User: The target is a PilZ domain-containing protein from unclassified Candidatus Rokubacteria.

Target sequence: MEEKRKHPRARVYWDVTVWKVSVEDETGTQWDGETVDLSPGGVKVRFAGTLEPGTQVTLIFAPPDGGPIISARASVVRRDARGHSFAFAALSYADYVRLQKMVKART

Starting nanobody, numbered sequentially: QVQLVESGGGLVQPGGSLRLSCAASRSLSRFLLVGWYRQAPGKERESVASHLAGGKLIYADSVKGRFTISRDNAKNTVYLQMNSLKPEDTAVYYCTTINKISLAWSWGQGTQVTVSS

Here is the predicted structure of the unmutated complex.
Amino acid sequence: MEEKRKHPRARVYWDVTVWKVSVEDETGTQWDGETVDLSPGGVKVRFAGTLEPGTQVTLIFAPPDGGPIISARASVVRRDARGHSFAFAALSYADYVRLQKMVKART
Amino acid sequence: QVQLVESGGGLVQPGGSLRLSCAASRSLSRFLLVGWYRQAPGKERESVASHLAGGKLIYADSVKGRFTISRDNAKNTVYLQMNSLKPEDTAVYYCTTINKISLAWSWGQGTQVTVSS
Repeated sequence: MEEKRKHPRARVYWDVTVWKVSVEDETGTQWDGETVDLSPGGVKVRFAGTLEPGTQVTLIFAPPDGGPIISARASVVRRDARGHSFAFAALSYADYVRLQKMVKART
Repeated sequence: QVQLVESGGGLVQPGGSLRLSCAASRSLSRFLLVGWYRQAPGKERESVASHLAGGKLIYADSVKGRFTISRDNAKNTVYLQMNSLKPEDTAVYYCTTINKISLAWSWGQGTQVTVSS
């Protein structure tokens, strides 16, 4: 059975920061990475960490158009040779619309 | 929850410089991001410069090479050094933070920067 995507994906290479916070002491681990592809529902990111499926992170994007920083709560879906796939768990409607516009502009 | 107070705005000629300051009521170590946004009349608020907790600096393309963000953790203060100012830089500049845990944004009241001959 062929699975169809709900949103188109754009092959974009944006700087992204992956932040995994420790709730016990407000410290965390941060990685700098680059998107591999991006959609309003999720993103694949190449970075030097290894995270298990289900791990919760914060993703910080700096859109190249100079617009507001996008901060998204996300969880790891899987990892492969190209990077970690994340599903967005919390994303404002305004940021969702901005991502949708930017993805459409690059497709 | 956090108070942010900007200062250093004003009127300046094209090519001039200004330094903006933002005093935070909490330790800067509590924030995932501290930074500067601006809003010109009739335009959306836009990111100018951001300083992430890990030391990464992010600049809008329109200000790279002209603006420098920095911070003084002992004074809980964030700075924006603005050089080679252009009329297009005219805007209200806002200090902002993102809390490391809650991801809540906090905003200052803004300081006006006007670049005009």

All structures and binding outcomes here are computed predictions, not assay results.

The first variant makes Ala53Ser in the binder's CDR2 and Leu103Gly in CDR3. Ala53 rests against target Trp19, and Leu103 against target Thr58 and Arg73. What happens?

Model: Predicted binding is improved, and this becomes the reference. Ser53 only grazes target Trp19 and Gln30, and Gly103 hardly reaches Thr58 and Arg73. Lighter contact doesn't explain a gain, though glycine may let the loop settle more comfortably.

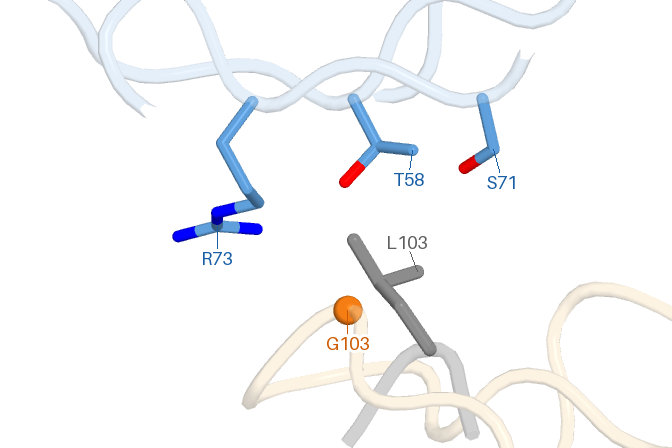
Leu103Gly near target Thr58, Ser71 and Arg73, with the old side chain gray, the new one orange and target residues blue. In every panel, a dashed line is a polar contact in that particular model; the discussion ignores those that don't recur across predictions.

User: Next come Ser53Ile and, in CDR3, Asn99Gly. Ser53 skims target Trp19 and Gln30, while Asn99 has no stable partner.

Model: Computed binding goes up sharply, so both substitutions are carried forward. Ile53 lies against Trp19 and Gln30 and hydrogen-bonds to the latter through its backbone. Binder Lys56 gains a salt bridge to target Asp15. Gly99 makes no lasting contact but may ease the loop's turn, so either substitution could be responsible.

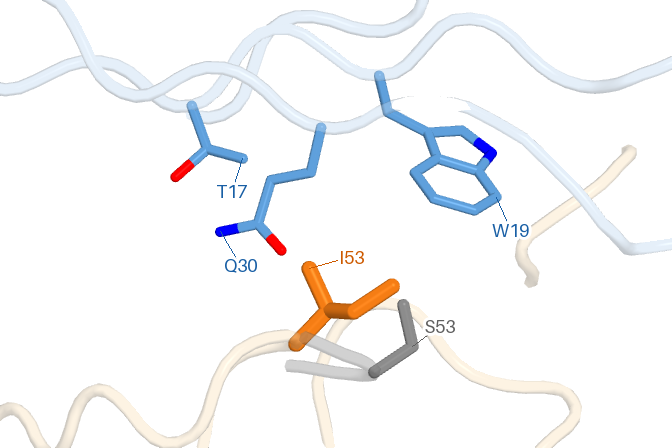
Ser53Ile beside target Thr17, Trp19 and Gln30.

User: What about Ile53Ser with Ile98Val? Ile53 covers target Trp19 and Gln30, and Ile98, in CDR3, contacts target Ile60 and Ser71.

Model: The pair is disfavored by the calculation, and the reference stays. Ser53 hydrogen-bonds to Gln30 but leaves Trp19, while Val98 only brushes Ser71. Giving up nonpolar contact at two sites together may be the cost.

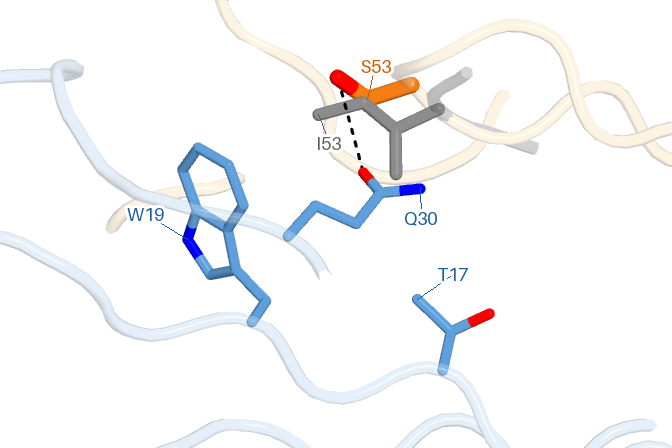
Ile53Ser with target Thr17, Trp19 and Gln30.

User: Suppose we make Ile98Leu and Ser102Arg in CDR3. Ile98 sits against target Ile60 and Ser71, and the backbone of Ser102 hydrogen-bonds to target Arg73.

Model: That is expected to be a much weaker binder. Leu98 keeps both partners, but Arg102 scarcely meets Arg73, and binder Gly103 loses its backbone bond to Ser71. Leucine's different branching may shift the loop, and the two arginines may repel.

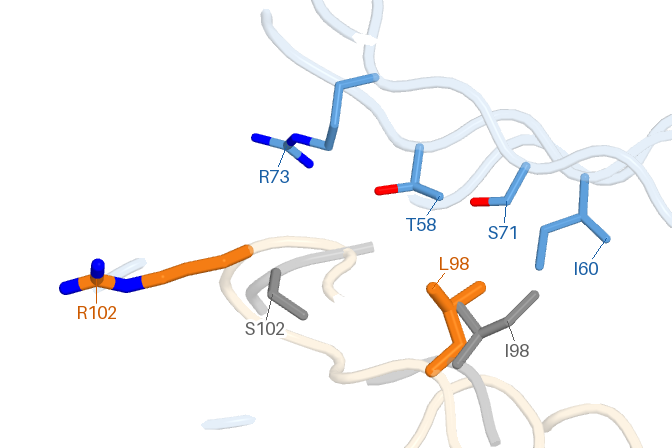
Ile98Leu and Ser102Arg near target Thr58, Ile60, Ser71 and Arg73.

User: And Ile98Leu with Arg30Ser in CDR1? Besides Ile98's contacts with target Ile60 and Ser71, this involves Arg30's salt bridge to target Glu26.

Model: Predicted binding is greatly reduced. Ser30 finds no steady partner. Leu98 retains its contacts, yet binder residues 53, 100 and 103 lose backbone hydrogen bonds. Both leucine variants lose the Gly103 bond to Ser71, which suggests that leucine fits poorly here.

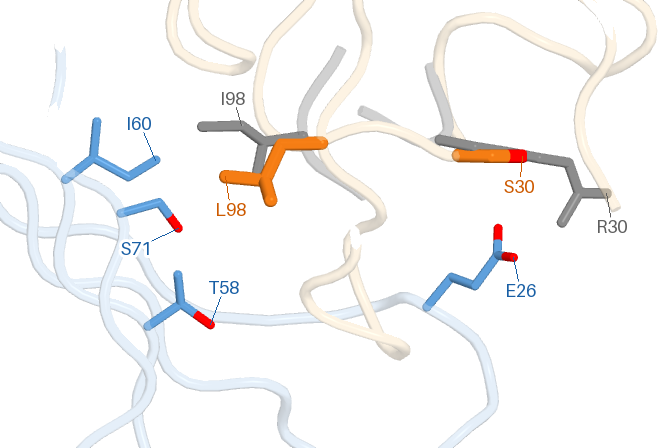
Ile98Leu and Arg30Ser with target Glu26, Thr58, Ile60 and Ser71.

User: How do Arg30Pro and Leu33Phe fare, both in CDR1? Arg30 pairs with target Glu26, and Leu33 touches target Ile69.

Model: Computed binding falls steeply. No reliable bound arrangement emerges, so the new contacts are unknown. Proline could distort the loop, or phenylalanine could crowd Ile69.

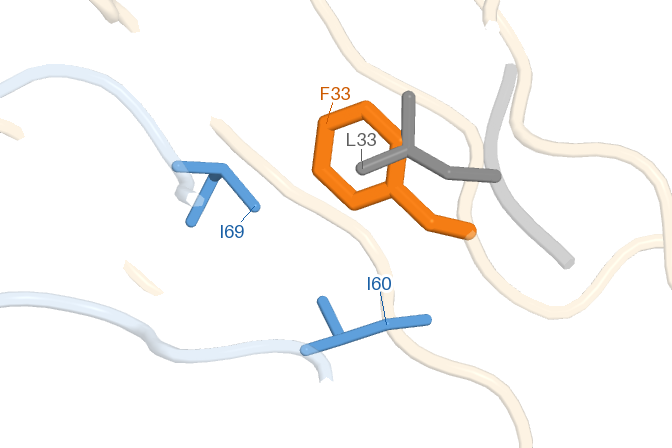
Leu33Phe near target Ile60 and Ile69.

User: Another CDR1 variant combines Arg30Ser with Leu32Ile. Arg30 has its bridge to target Glu26, and Leu32 nestles among target Trp19, Thr58 and Ile60.

Model: Predicted binding is essentially unchanged, and the reference is kept. Ser30 hydrogen-bonds to Glu26, and Ile32 keeps all three neighbors. The salt bridge seems replaceable here, which casts more suspicion on Leu98 in the earlier pairing with Ser30.

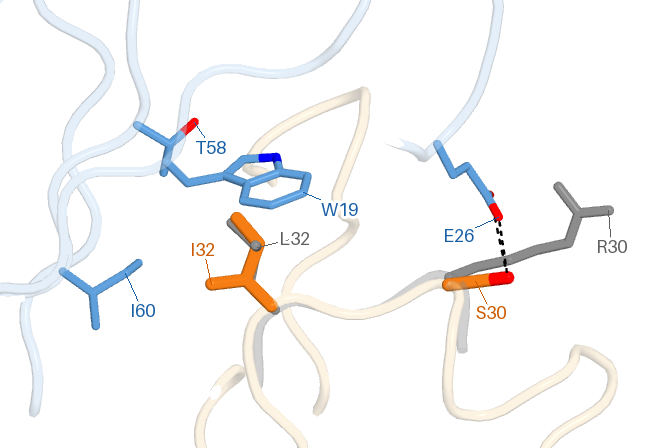
Leu32Ile and Arg30Ser with target Trp19, Glu26, Thr58 and Ile60.

User: What do Ser102Glu and Gly103His do? These CDR3 residues make backbone hydrogen bonds to target Arg73 and Ser71, respectively.

Model: They are predicted to impair binding severely. His103 leans on Arg73, but Glu102 finds no partner despite its complementary charge. Both backbone bonds vanish, as do binder Ile98's contacts. Larger side chains probably lift the loop off the target's strand.

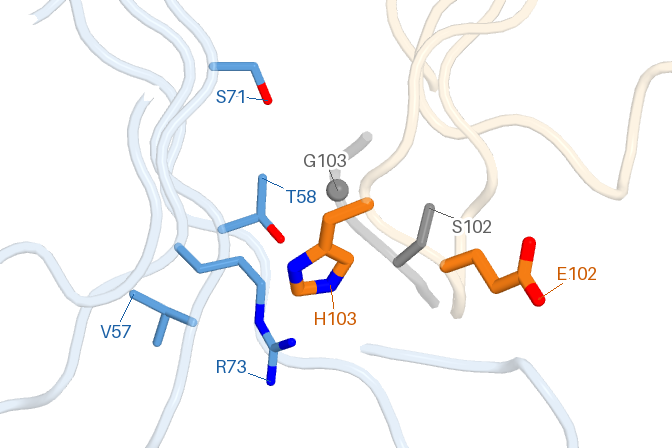
Gly103His and Ser102Glu beside target Thr58, Ser71 and Arg73.

User: Now take Ile53Ser with Ala104Glu in CDR3. Ile53 lies against target Trp19 and Gln30, and Ala104 has no regular contact.

Model: Computed binding goes down. Ser53 keeps only the backbone bond to Gln30, Glu104 engages nothing, and binder Lys56 loses its bridge to target Asp15. Uncovering Trp19 with no compensating gain may account for it, though the added charge could contribute.

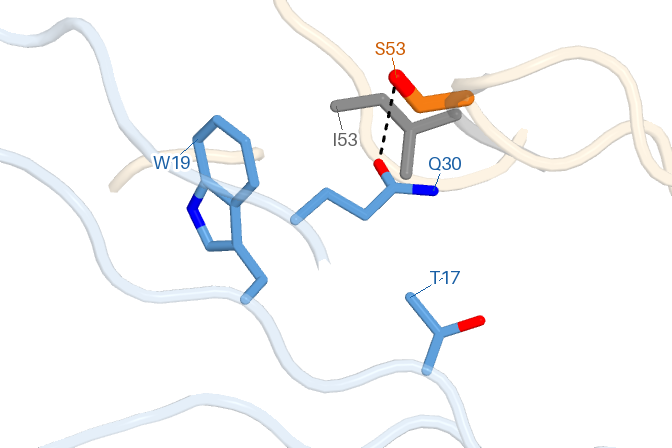
Ile53Ser near target Thr17, Trp19 and Gln30.

User: What of Lys56Arg in CDR2 and Lys100Ala in CDR3? Lys56 forms a salt bridge with target Asp15, and Lys100 meets target Trp19 through close contact and a backbone hydrogen bond.

Model: The calculation strongly disfavors this variant. Arg56 preserves the bridge and Ala100 preserves both Trp19 interactions, so the contacts explain little. Losing a positive charge near the target's acidic loop is one possibility.

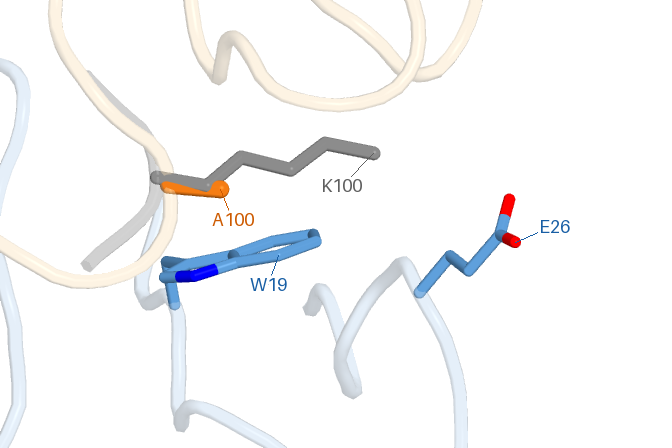
Lys100Ala with target Trp19 and Glu26.

User: Consider Ile98Val with Ile101Phe in CDR3. Ile98 touches target Ile60 and Ser71, while Ile101 touches target Glu26 and bonds to Arg73 through its backbone.

Model: The result is expected to be a weaker binder. Val98 keeps only Ser71. Phe101 holds the Arg73 bond but trades Glu26 for Val21. An aromatic ring may be a poor match for this largely polar target loop.

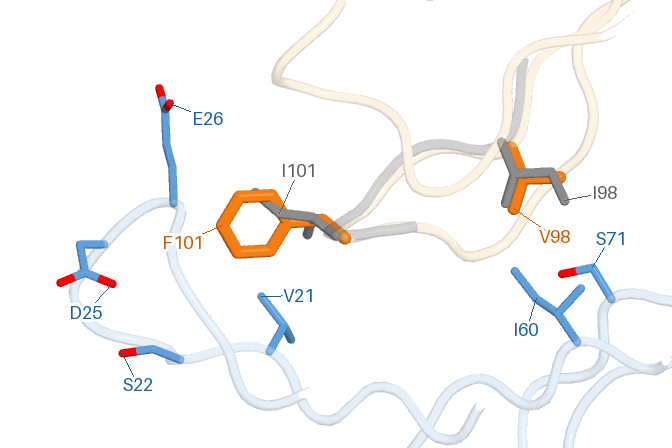
Ile101Phe and Ile98Val among target Val21, Ser22, Asp25, Glu26, Ile60 and Ser71.

User: And Ile98Gln with Ser102Trp? Ile98 again starts against target Ile60 and Ser71, with Ser102's backbone bonded to target Arg73.

Model: Predicted binding drops a long way. Gln98 hydrogen-bonds to Ser71 but abandons Ile60, Trp102 keeps just the backbone bond, and binder Arg30 loses target Glu26. A polar group beside Ile60 and extra bulk at 102 are both plausible causes.

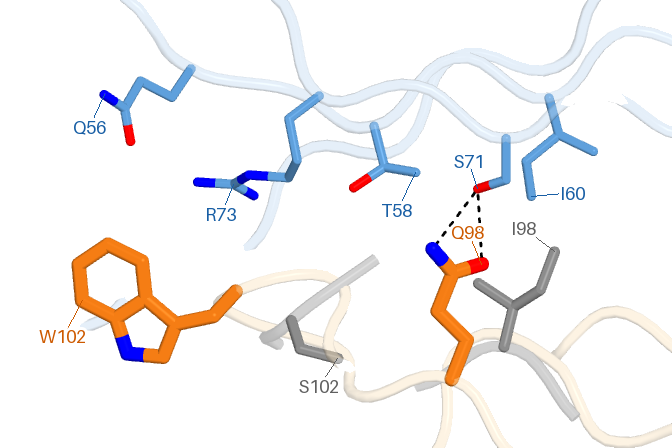
Ile98Gln and Ser102Trp near target Thr58, Ile60, Ser71 and Arg73.

User: What if Ile98Val comes with Ile101Asn? Ile98 contacts target Ile60 and Ser71, and Ile101 has target Glu26 plus the backbone bond to Arg73.

Model: Computed binding goes up, making this the reference. Val98 keeps both partners. Asn101 hydrogen-bonds to target Trp19, Asp25 and the Ser22 backbone, fits against Val21, and retains the Arg73 bond. Binder Arg30 gains a salt bridge to Asp25. Since both earlier Val98 variants were disfavored, the likely source is asparagine's amide, which can both donate and accept hydrogen bonds.

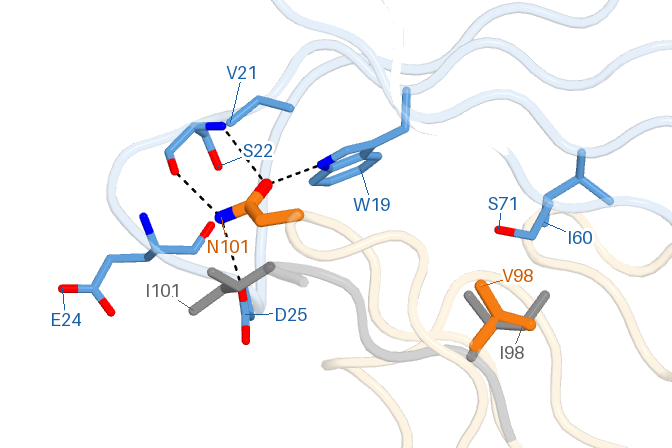
Ile101Asn and Ile98Val with target Trp19, Val21, Ser22, Asp25, Ile60 and Ser71.

User: Next are Gly99Ile and Asn101Gly. Gly99 just reaches target Thr58, and Asn101 bonds to target Trp19, Ser22, Asp25 and Arg73.

Model: Predicted binding is sharply reduced. Gly101 keeps only the backbone bond to Arg73, Ile99 has no stable contact, and binder Arg30 loses its Asp25 bridge. Removing the amide's network probably matters, and isoleucine may also strain the turn.

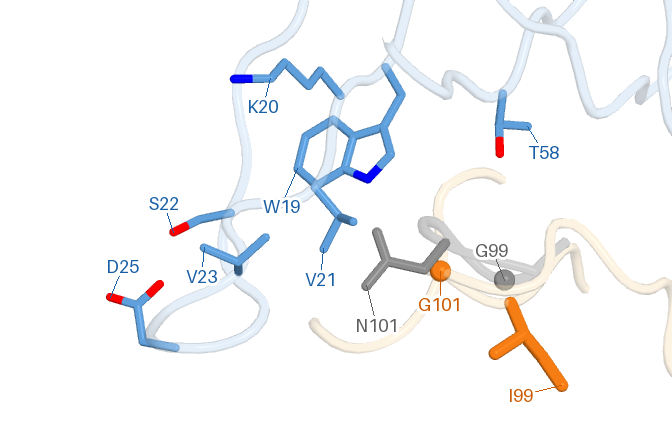
Asn101Gly and Gly99Ile near target Trp19, Val21, Ser22, Asp25 and Thr58.

User: How about Ser102Asp with Gly103Ser? Ser102 lightly touches target Thr58 and Arg73, and Gly103's backbone bonds to target Ser71.

Model: These are predicted to impair binding. Ser103 keeps the bond and adds contact with target Ser71, Ala72 and Arg73, while Asp102 forms no salt bridge. Binder Arg30 loses its bridge to target Asp25, so even modest additions here may displace the binder.

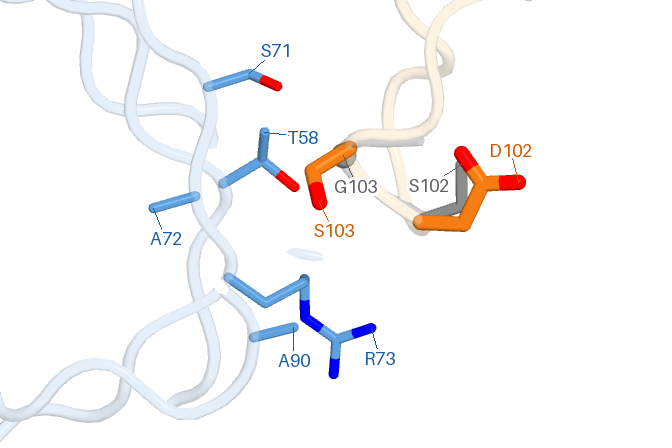
Gly103Ser and Ser102Asp beside target Thr58, Ser71, Ala72 and Arg73.

User: What happens with Ser29Tyr in CDR1 and Ile53Ser? Ser29 grazes target Glu26, and Ile53 rests against target Trp19 and Gln30.

Model: This variant is favored by the calculation and becomes the reference. Tyr29 lies against Glu26, and Ser53 hydrogen-bonds to Gln30 through both backbone and side chain. Ile53Ser appeared in two disfavored variants, so tyrosine's added surface may supply the gain, although serine could also suit the altered interface better.

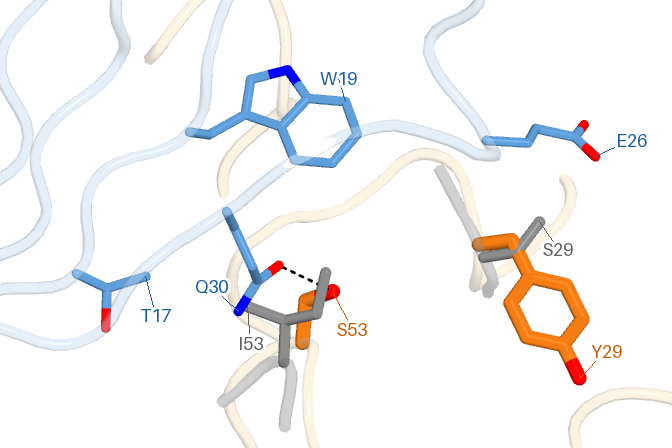
Ile53Ser and Ser29Tyr with target Thr17, Trp19, Glu26 and Gln30.

User: And Val98Gly with Ser102Asp? Val98 sits against target Ile60 and Ser71, while Ser102 skims target Thr58 and Arg73.

Model: Computed binding goes down heavily, and the complex cannot be modelled with confidence. Asp102 allowed a bound arrangement earlier, so removing valine's nonpolar support is the likelier cause.

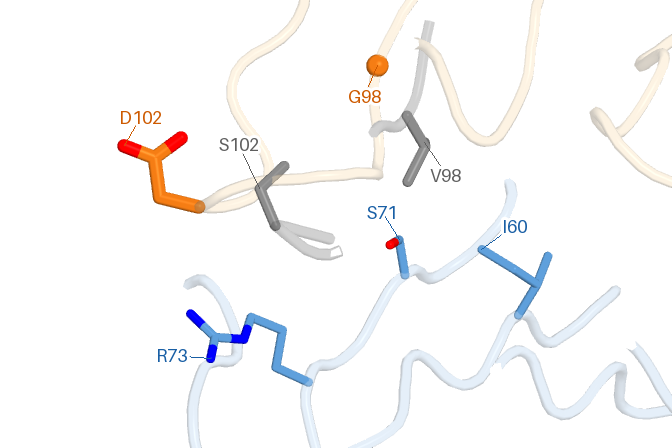
Val98Gly and Ser102Asp near target Ile60, Ser71 and Arg73.

User: What about Arg30Val with Lys100Ser? Arg30 touches target Glu26 and forms a salt bridge with Asp25. Lys100 lies along target Trp19 and hydrogen-bonds to Thr58 and the Glu26 backbone.

Model: A far weaker binder is expected. Val30 only brushes Glu26, Ser100 keeps just its Trp19 contact, and binder Tyr29 loses Glu26. Removing two positive charges probably loosens the hold on the acidic loop.

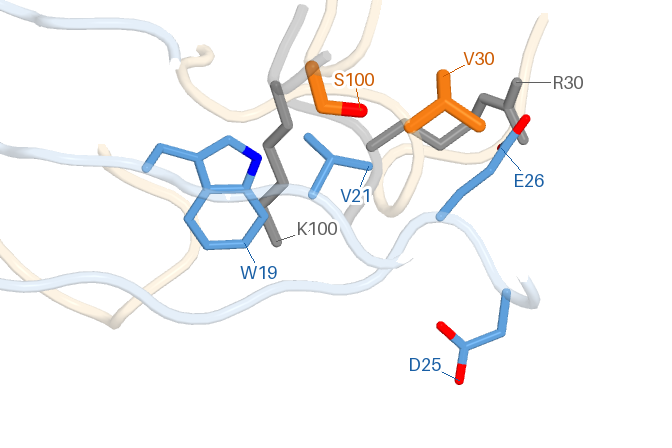
Lys100Ser and Arg30Val with target Trp19, Val21, Asp25 and Glu26.

User: Then there are Tyr29His and Asn101Asp. Tyr29 rests against target Glu26, and Asn101 touches target Val21 and Asp25 while bonding to Trp19, Ser22 and Arg73.

Model: Predicted binding is greatly reduced. His29 has no lasting contact, and Asp101 merely grazes Val21 and Arg73. Aspartate cannot donate the amide's hydrogen bonds and puts a negative charge near Asp25, which likely adds to the loss of tyrosine's contact.

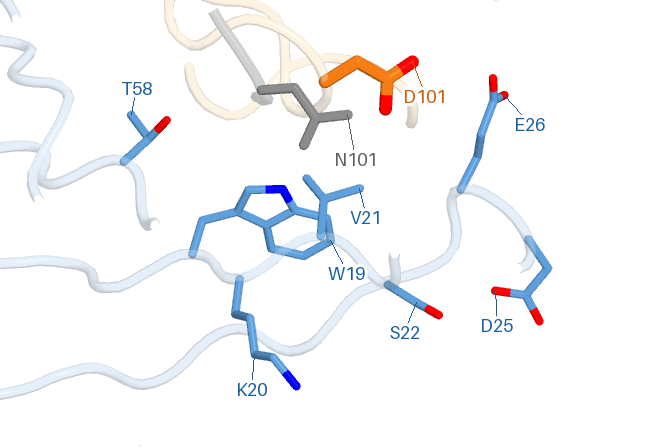
Asn101Asp among target Trp19, Val21, Ser22, Asp25 and Glu26.

User: Which design is best overall, and what does this target want?

Model: The best is the reference carrying Ser29Tyr, Ala53Ser, Ile98Val, Asn99Gly, Ile101Asn and Leu103Gly. It is predicted to bind far better than the starting nanobody, with a confidently modelled interface.

Final sequence: QVQLVESGGGLVQPGGSLRLSCAASRSLYRFLLVGWYRQAPGKERESVASHLSGGKLIYADSVKGRFTISRDNAKNTVYLQMNSLKPEDTAVYYCTTVGKNSGAWSWGQGTQVTVSS

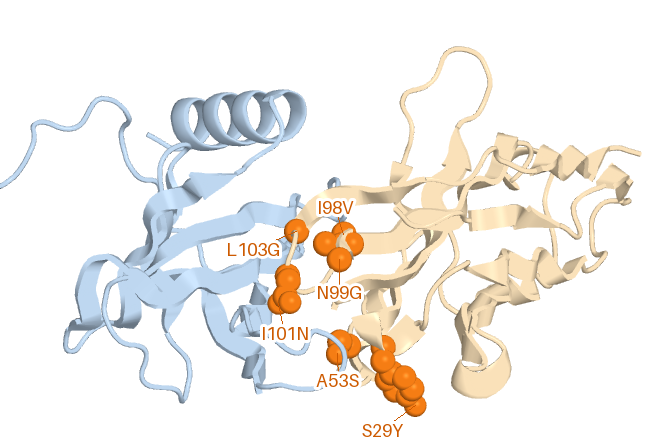
The whole final complex, with the target pale blue, the binder pale orange and side chains that differ from the start as orange spheres.

Substitutions came in pairs, so individual preferences are inferences. On the target's strands, the predictions favor aliphatic side chains: leucine or isoleucine at binder position 32, against Trp19, Thr58 and Ile60, and valine or isoleucine at 98, against Ile60 and Ser71. Binder Leu33 and Trp105 cover target Ile69, and framework Tyr37 bonds to its backbone.

At the target's loop from Val21 to Glu26, they favor hydrogen-bond donors and positive charge: binder Asn101, Lys100 and Arg30, with Tyr29 alongside, although serine was tolerated at 30 in one variant. Binder Lys56 pairs with target Asp15, and position 53 can meet target Gln30 with serine or isoleucine, depending on the other substitutions.

The predictions also favor a compact CDR3, with glycine at 99 and 103 and serine at 102, letting its backbone bond to target Ser71 and Arg73. They argue against bulk or charge at 102, leucine, glutamine or glycine at 98, shortening Lys100, and replacing the amide at 101 with an acid, an aromatic ring or no side chain at all.